# Point mutations in a minibinder against a Myxococcia serine/threonine protein kinase

The starting design was a 68-residue minibinder with an N-terminal loop, one helix and three strands, and it had no reliably predicted position on its target. That target was a serine/threonine protein kinase from Myxococcia, and the sequence used may represent a single domain.

Target sequence: MKKITATALALAALAIGCGPNFEMMPQPGFVEIEQEWDHYDYRAATPDGLVIAAREIEHDPKADASVWLKAIEGRLREGKGYALLERVEVKSADGVSGTQLRFGHDDDTTPFLYYLTVFVTDDYIVLVEAGGEKELMTKSAATVASAVSTFRVN

Starting binder sequence: MEFDESDFDESADGLSIEEKKKILKIVDEIIDMAGYVLPRRKKFGDDYYLIFKIEEDGKIKFEIVKVA

Here is the predicted structure of the unmutated complex.
Amino acid sequence: MKKITATALALAALAIGCGPNFEMMPQPGFVEIEQEWDHYDYRAATPDGLVIAAREIEHDPKADASVWLKAIEGRLREGKGYALLERVEVKSADGVSGTQLRFGHDDDTTPFLYYLTVFVTDDYIVLVEAGGEKELMTKSAATVASAVSTFRVN
Amino acid sequence: MEFDESDFDESADGLSIEEKKKILKIVDEIIDMAGYVLPRRKKFGDDYYLIFKIEEDGKIKFEIVKVA
């Protein structure tokens, strides 16, 4: 269903084709997650609870990456209670500059870290998310960085 | 002045009002799903996991997932 959902989104923009345009390498230890209502093009988790997810949207209207990043930051802080901890510049495997927004988020019991990496290309925006309990994310920093670095975003 | 949008307005100065509204609507749709990446996973038997995620209203939802 997750792949069907992604196909349905591609069919809504059908003049372009099937599936996402990004490529990436699945990381050791991750189990791909499939759900009927999952809106991700890729989502996988470790048994310890580290999650990596990715999706692609059209870049329409066209705008500088800074425009998209400011909107994303504002809405995450305003609407979801995420606290921006750090903004990190990254590069995709095919050399596209991206920005990783690093957020902290608490529920009633457990602190979590949520990283949103945004690659803006001429035609597409690729969103790579990583999240988990704070200690797990901290211990897994190399794993998260490696996963993000494997993305080719065209 | 709503400061929560002033930085966006400055960054988007070259865009029409309609383009700004469309971007913000798209971003709202993006972040509606942001909580689904936050994993809360407890092992539930040998072949099953209990996954926790935060829904749009801030509530935590539990799902049972079979791991192949």

All structures and binding effects were computed rather than measured. Each design was made from the current lead, initially the starting design, and all mutations were in the binder.

## Design 1: Met33→Asp

Met33, in the helix, had no assignable partners because the binder's placement was uncertain. Aspartate was predicted to be neutral. Trading a flexible hydrophobic side chain for a short acidic one left the placement unresolved, and the mutation was not kept.

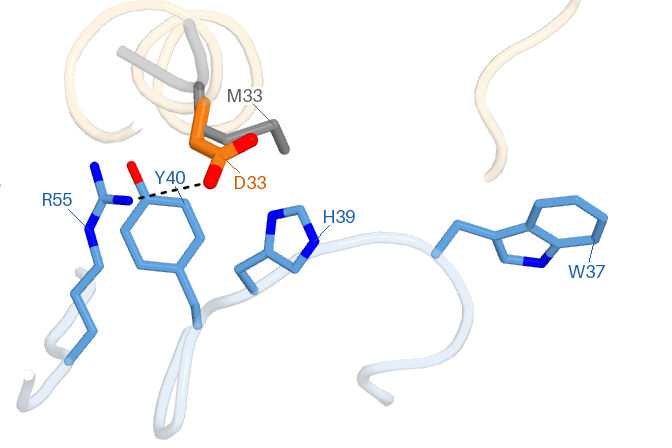
Met33→Asp with target Trp37, His39, Tyr40 and Arg55; close-ups show the old side chain in gray, the new one in orange and target residues in blue. In every panel, a dashed line is a polar contact in that particular model; the description keeps to bonds found in a majority of the models.

## Design 2: Ser11→Thr and Met33→Arg

Neither loop residue Ser11 nor helical Met33 had defined contacts. Replacing them with threonine and arginine left predicted binding about the same. A positive charge at position 33, like the negative one, produced no dependable binding mode.

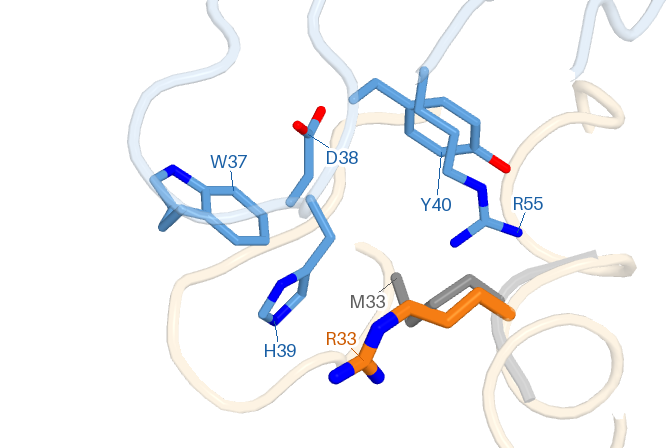
Met33→Arg with target Trp37, Asp38, His39, Tyr40 and Arg55.

## Design 3: Val37→Ser and Arg40→Gln

This design made helical Val37 polar and removed the charge of Arg40 in the first strand, both without established partners. The pair was predicted to be tolerated but offered no gain, and the binder's position stayed uncertain.

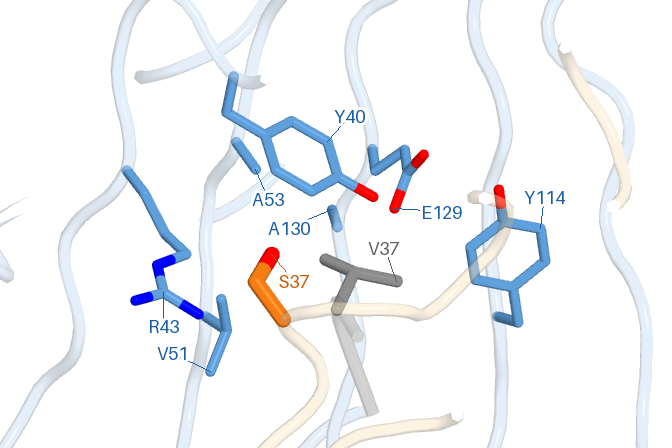
Val37→Ser with target residues including Val51, Tyr114 and Glu129.

## Design 4: Val37→Phe and Val67→Trp

Large aromatics replaced Val37 in the helix and Val67 in the third strand, whose contacts were undefined. The result was neither a better nor a poorer predicted binder. The added hydrophobic surface did not settle its placement.

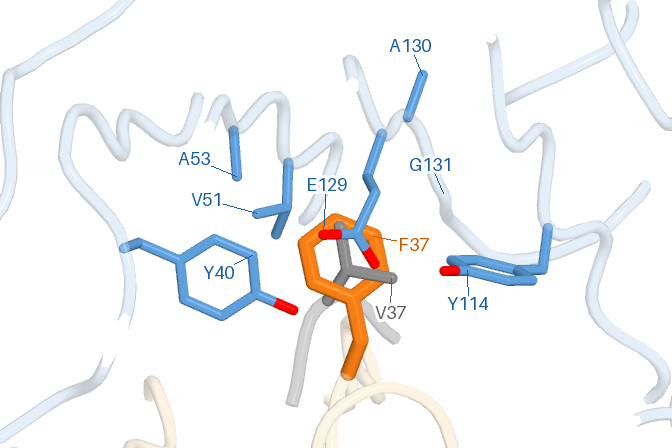
Val37→Phe with target residues including Tyr40, Val51 and Tyr114.

## Design 5: Arg40→Leu and Ile60→His

Arg40 became hydrophobic, while Ile60 in the third strand became more polar; neither had known partners. Predicted binding was essentially unchanged. No clear docking arrangement emerged, and the starting design remained the current lead.

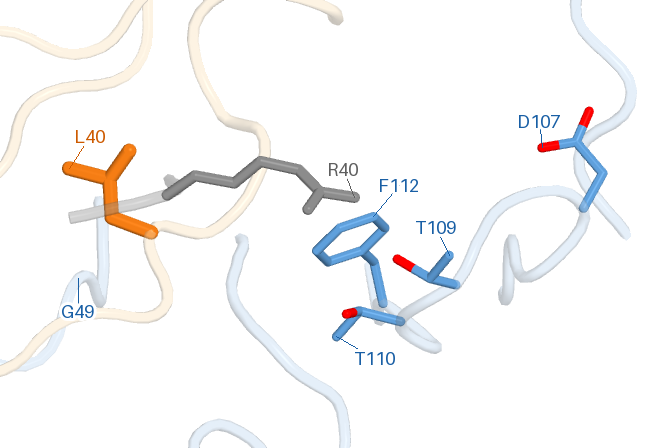
Arg40→Leu with target Gly49, Asp107, Thr109, Thr110 and Phe112.

## Design 6: Asp7→Leu

Leucine replaced Asp7, an N-terminal loop residue with no defined contacts. The mutation was predicted to be advantageous, and this design became the current lead. The binder now adopted a credible position, with Leu7 against Gly74 and Arg75 of a target helix. Glycine leaves a helix surface open and arginine has a long aliphatic stem, so this patch probably suited a nonpolar side chain.

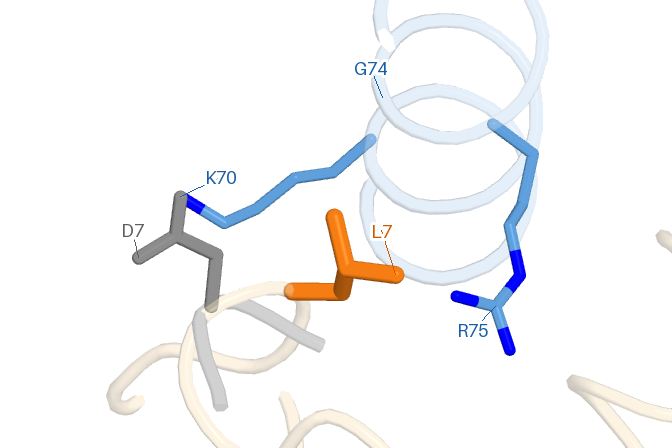
Asp7→Leu with target Lys70, Gly74 and Arg75, the previous binder superposed on the new pose.

## Design 7: Ser11→Phe

Binder Ser11 formed a hydrogen bond with target Ser66. Phenylalanine was predicted to be tolerated, without displacing the current lead. Its ring only grazed target Asp64, Ser66 and Val67. Elsewhere, binder Asp9 went from packing against target Lys70 to a salt bridge with it, and binder Phe52 met target Gly49. The serine's bond was apparently dispensable or compensated.

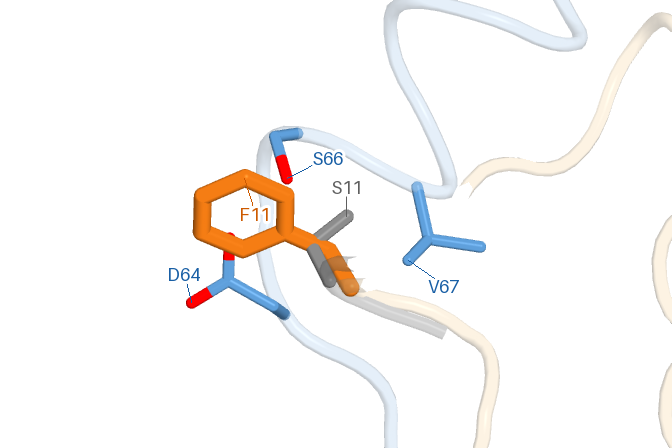
Ser11→Phe with target Asp64, Ser66 and Val67.

## Design 8: Tyr36→Ser and Arg40→Lys

Helical Tyr36 lightly contacted target Tyr40 and Arg43, whereas binder Arg40 had no persistent partner. The double mutant was a comparable predicted binder and was not kept. Ser36 still brushed target Tyr40, and Lys40 remained unengaged. Binder Val37 shifted from target Tyr114 and Glu129 to Arg43, while binder Leu38 took up Tyr114, suggesting that repacking balanced the losses.

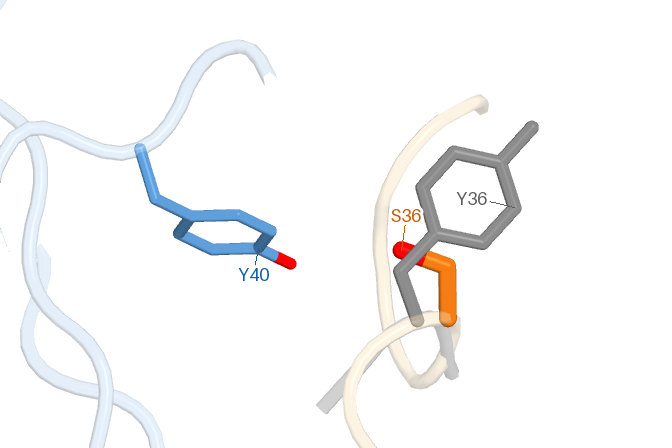
Tyr36→Ser with target Tyr40.

## Design 9: Tyr49→Leu and Ile54→Met

Tyr49 and Ile54, both in the second strand, made no lasting target contact. Their replacement had little predicted effect. Leu49 reached target Pro47 and Asp48, but Met54 found no partner. Binder Asp32 gained a salt bridge to target Lys80, and binder Leu38 exchanged target Gly131 for Tyr114. These additions were not enough to change the current lead.

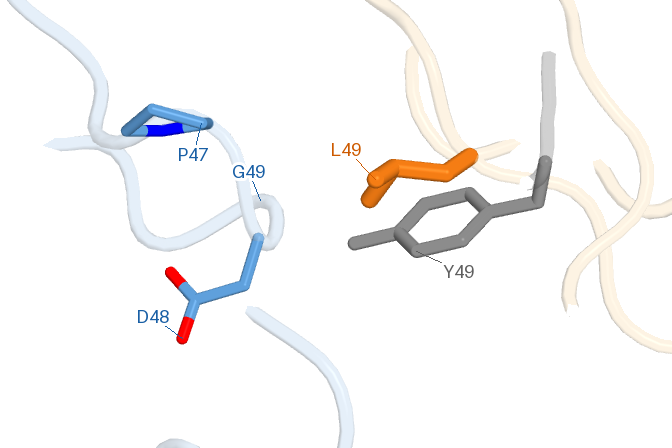
Tyr49→Leu with target Pro47, Asp48 and Gly49, the previous binder superposed on the new pose.

## Design 10: Ile23→Phe

Ile23, in the helix, rested against target Pro61 and Trp68. Phenylalanine was predicted to be damaging and was discarded. The binder could no longer be placed reliably, possibly because the larger, rigid ring did not fit where isoleucine had packed.

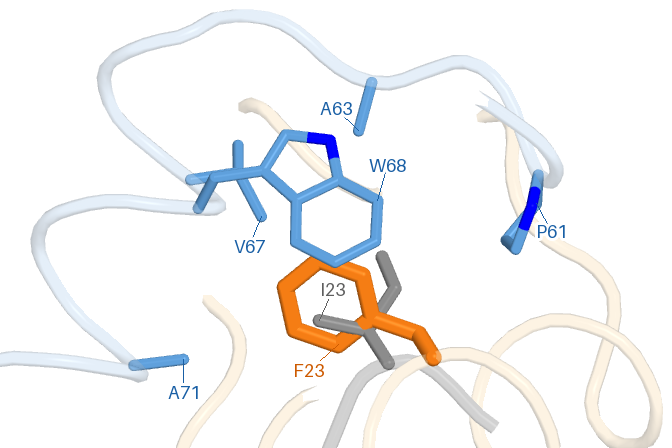
Ile23→Phe with target Pro61, Ala63, Val67, Trp68 and Ala71.

## Design 11: Glu56→Lys

This mutation reversed the charge of Glu56, a second-strand residue with no regular target partner. Predicted binding stayed level with the current lead. Lysine also made no stable contact, which probably explained the indifference.

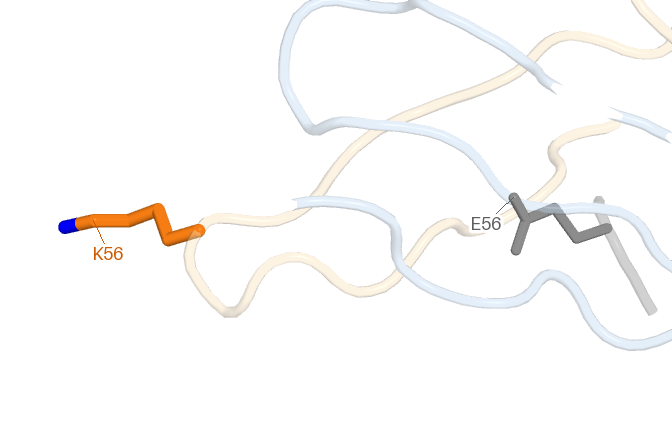
Glu56→Lys, the previous binder superposed on the new pose, with no target residue near enough to draw.

## Design 12: Lys22→His and Ile30→Gln

In the helix, Lys22 formed a salt bridge with target Asp60 and lay against Pro61. Binder Ile30 contacted target Ile57 and Leu127 and made a backbone hydrogen bond to Arg55. Together the mutations were predicted to be tolerated, but were not carried forward.

His22 kept only the proline contact, while Gln30 preserved the isoleucine's interactions and added a hydrogen bond to target Arg55. Binder Asp9 and Asp32 formed salt bridges with target Lys70 and Lys80, respectively; binder Asp28 met target Arg75, and binder Met33 left target Tyr40. Gains and losses may have cancelled.

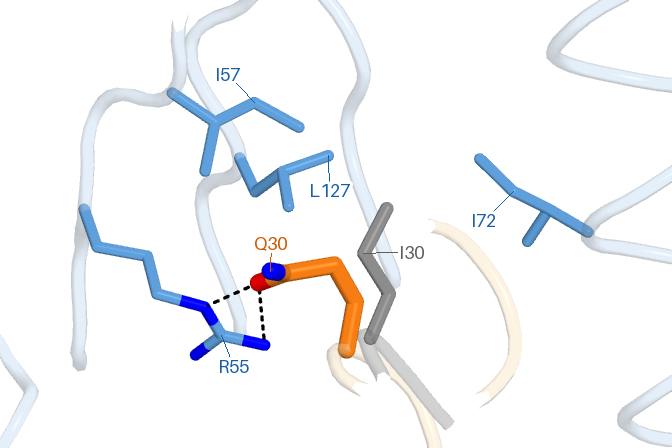
Ile30→Gln with target Arg55, Ile57, Ile72 and Leu127.

## Design 13: Lys22→Asn

Lys22, the partner of target Asp60 and Pro61, was next mutated alone. Asparagine gave a similar predicted binder, leaving the current lead in place. Like histidine, it retained the Pro61 contact without the salt bridge, suggesting that this charge pair contributed little.

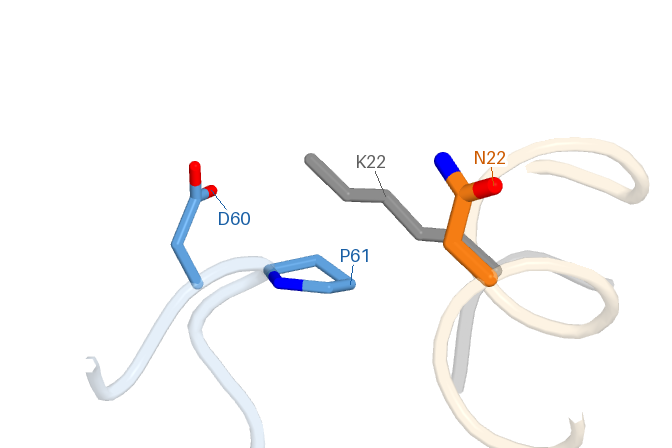
Lys22→Asn with target Asp60 and Pro61.

## Design 14: Glu55→Gln

Glu55, in the second strand, had no sustained contact with the target. Removing its charge was predicted to be inconsequential. Glutamine was equally unengaged, consistent with a position outside the interface, and was not retained.

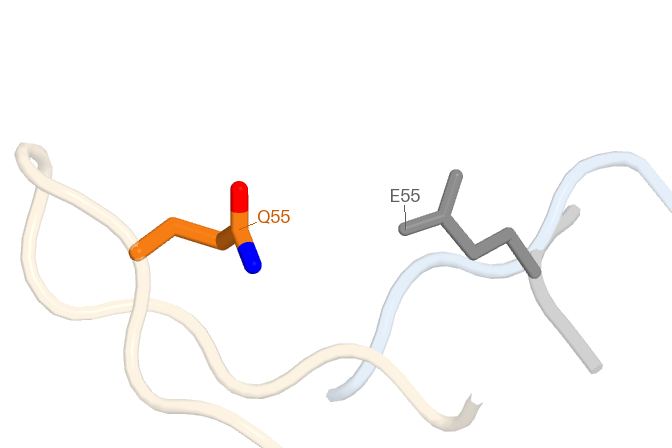
Glu55→Gln, the previous binder superposed on the new pose, with no target residue near enough to draw.

## Design 15: Ile54→Phe and Lys59→Glu

Neither Ile54 in the second strand nor Lys59 in the third consistently touched the target. Mutating both gave a better predicted binder, which became the current lead. Phe54 packed against target Trp37, while Glu59 had no stable partner. An aromatic ring may have engaged the tryptophan where isoleucine and methionine had not, but its effect could not be separated from the charge reversal.

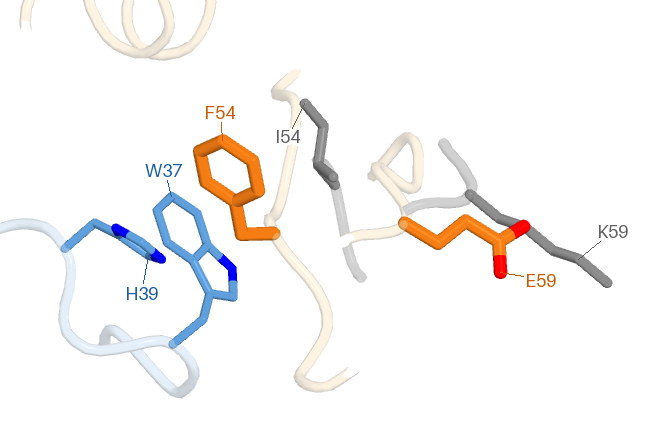
Ile54→Phe and Lys59→Glu with target Trp37 and His39, the previous binder superposed on the new pose.

## Design 16: Glu29→Ile

Helical Glu29 made only glancing contact with target Arg55. With isoleucine there, the design was a poorer predicted binder and was dropped. Ile29 still skimmed Arg55, while binder Met1 lost its packing with target Gly79. Glutamate may have supplied longer-range attraction to the arginine, although the contacts did not establish a cause.

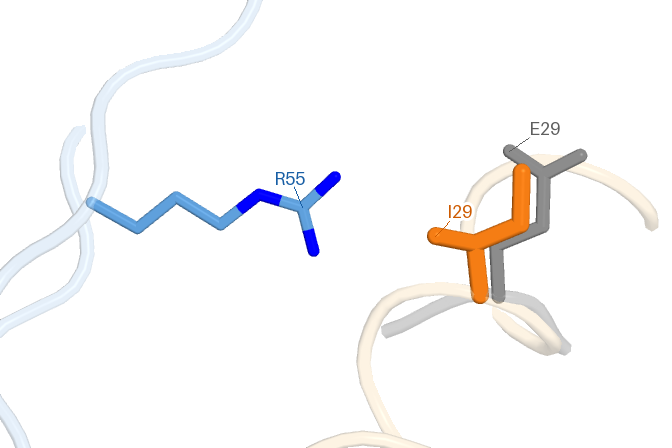
Glu29→Ile with target Arg55.

## Design 17: Ile60→Glu

Ile60, in the third strand, lacked a persistent target partner. Glutamate was predicted to be strongly advantageous, making this design the current lead. Glu60 made no stable contact either, but binder Leu24 and Ala34 now packed against target Arg75 and Tyr82, respectively, and binder Tyr36 hydrogen-bonded to target His39.

The benefit was presumably indirect, perhaps through overall charge or the seating of the helix. Histidine here had brought no gain, though it was tested alongside Arg40→Leu in a binder with no settled position.

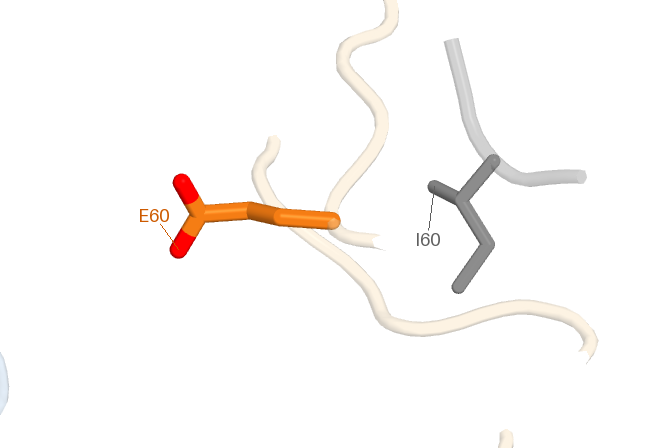
Ile60→Glu, the previous binder superposed on the new pose, with no target residue near enough to draw.

## Design 18: Ile26→Leu

Ile26, in the helix, lay against target Trp68. Leucine was predicted to be tolerated, with no advantage over the current lead. It kept the tryptophan contact, probably because its size and hydrophobicity were similar, although binder Leu15 lost contact with target Ala63.

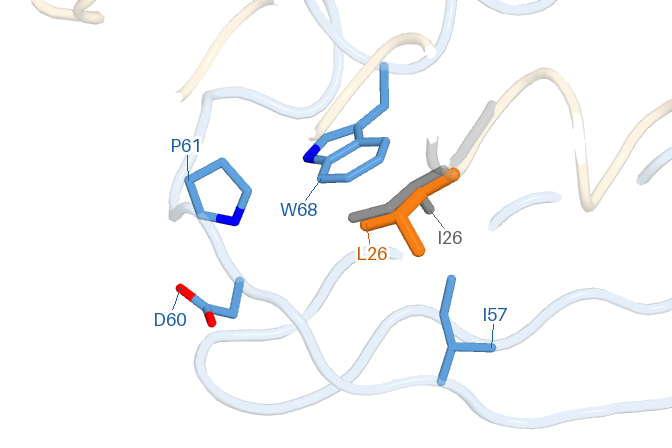
Ile26→Leu with target Ile57, Asp60, Pro61 and Trp68.

## The final design: Asp7→Leu, Ile54→Phe, Lys59→Glu and Ile60→Glu

Design 17 was the best overall, a far better predicted binder than the starting design, with a confidently modelled interface.

Final binder sequence: MEFDESLFDESADGLSIEEKKKILKIVDEIIDMAGYVLPRRKKFGDDYYLIFKFEEDGEEKFEIVKVA

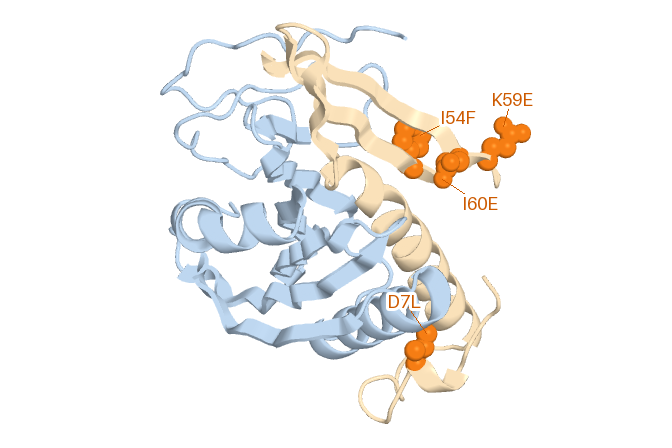
The final complex, with the target in pale blue, the binder in pale orange and side chains that differ from the start as orange spheres.

## What the predictions favored

The modelled interface centered on hydrophobic side chains along the binder helix. Ile23, Ile26 and Val27 gathered around target Trp68, and binder Ile30 met target Ile57 and Leu127. Binder Ile31 lay against target Arg75, Leu76 and Lys80, while binder Ala34, Val37 and Leu38 covered the patch around target Tyr82 and Tyr114. In the loop, the predictions favored leucine over aspartate at position 7, beside target Gly74 and Arg75.

Polar contacts accompanied this packing. Binder Asp9, Asp28, Asp32 and Glu63 paired with target Lys70, Arg75, Lys80 and Arg43, respectively. Binder Arg40 and Lys53 paired with target Asp107, and binder Tyr36 hydrogen-bonded to target His39. Their individual contributions were not isolated, and the salt bridge from binder Lys22 appeared dispensable.

The predictions also favored glutamate at binder positions 29 and 60, despite little or no direct contact, and Phe54 together with Glu59, although the contact with target Trp37 was not evident in the final interface. Overall, they favored aliphatic side chains at positions 7, 23 and 26 with these acidic residues preserved, and argued against a bulky aromatic at position 23 or a hydrophobic replacement such as isoleucine for Glu29.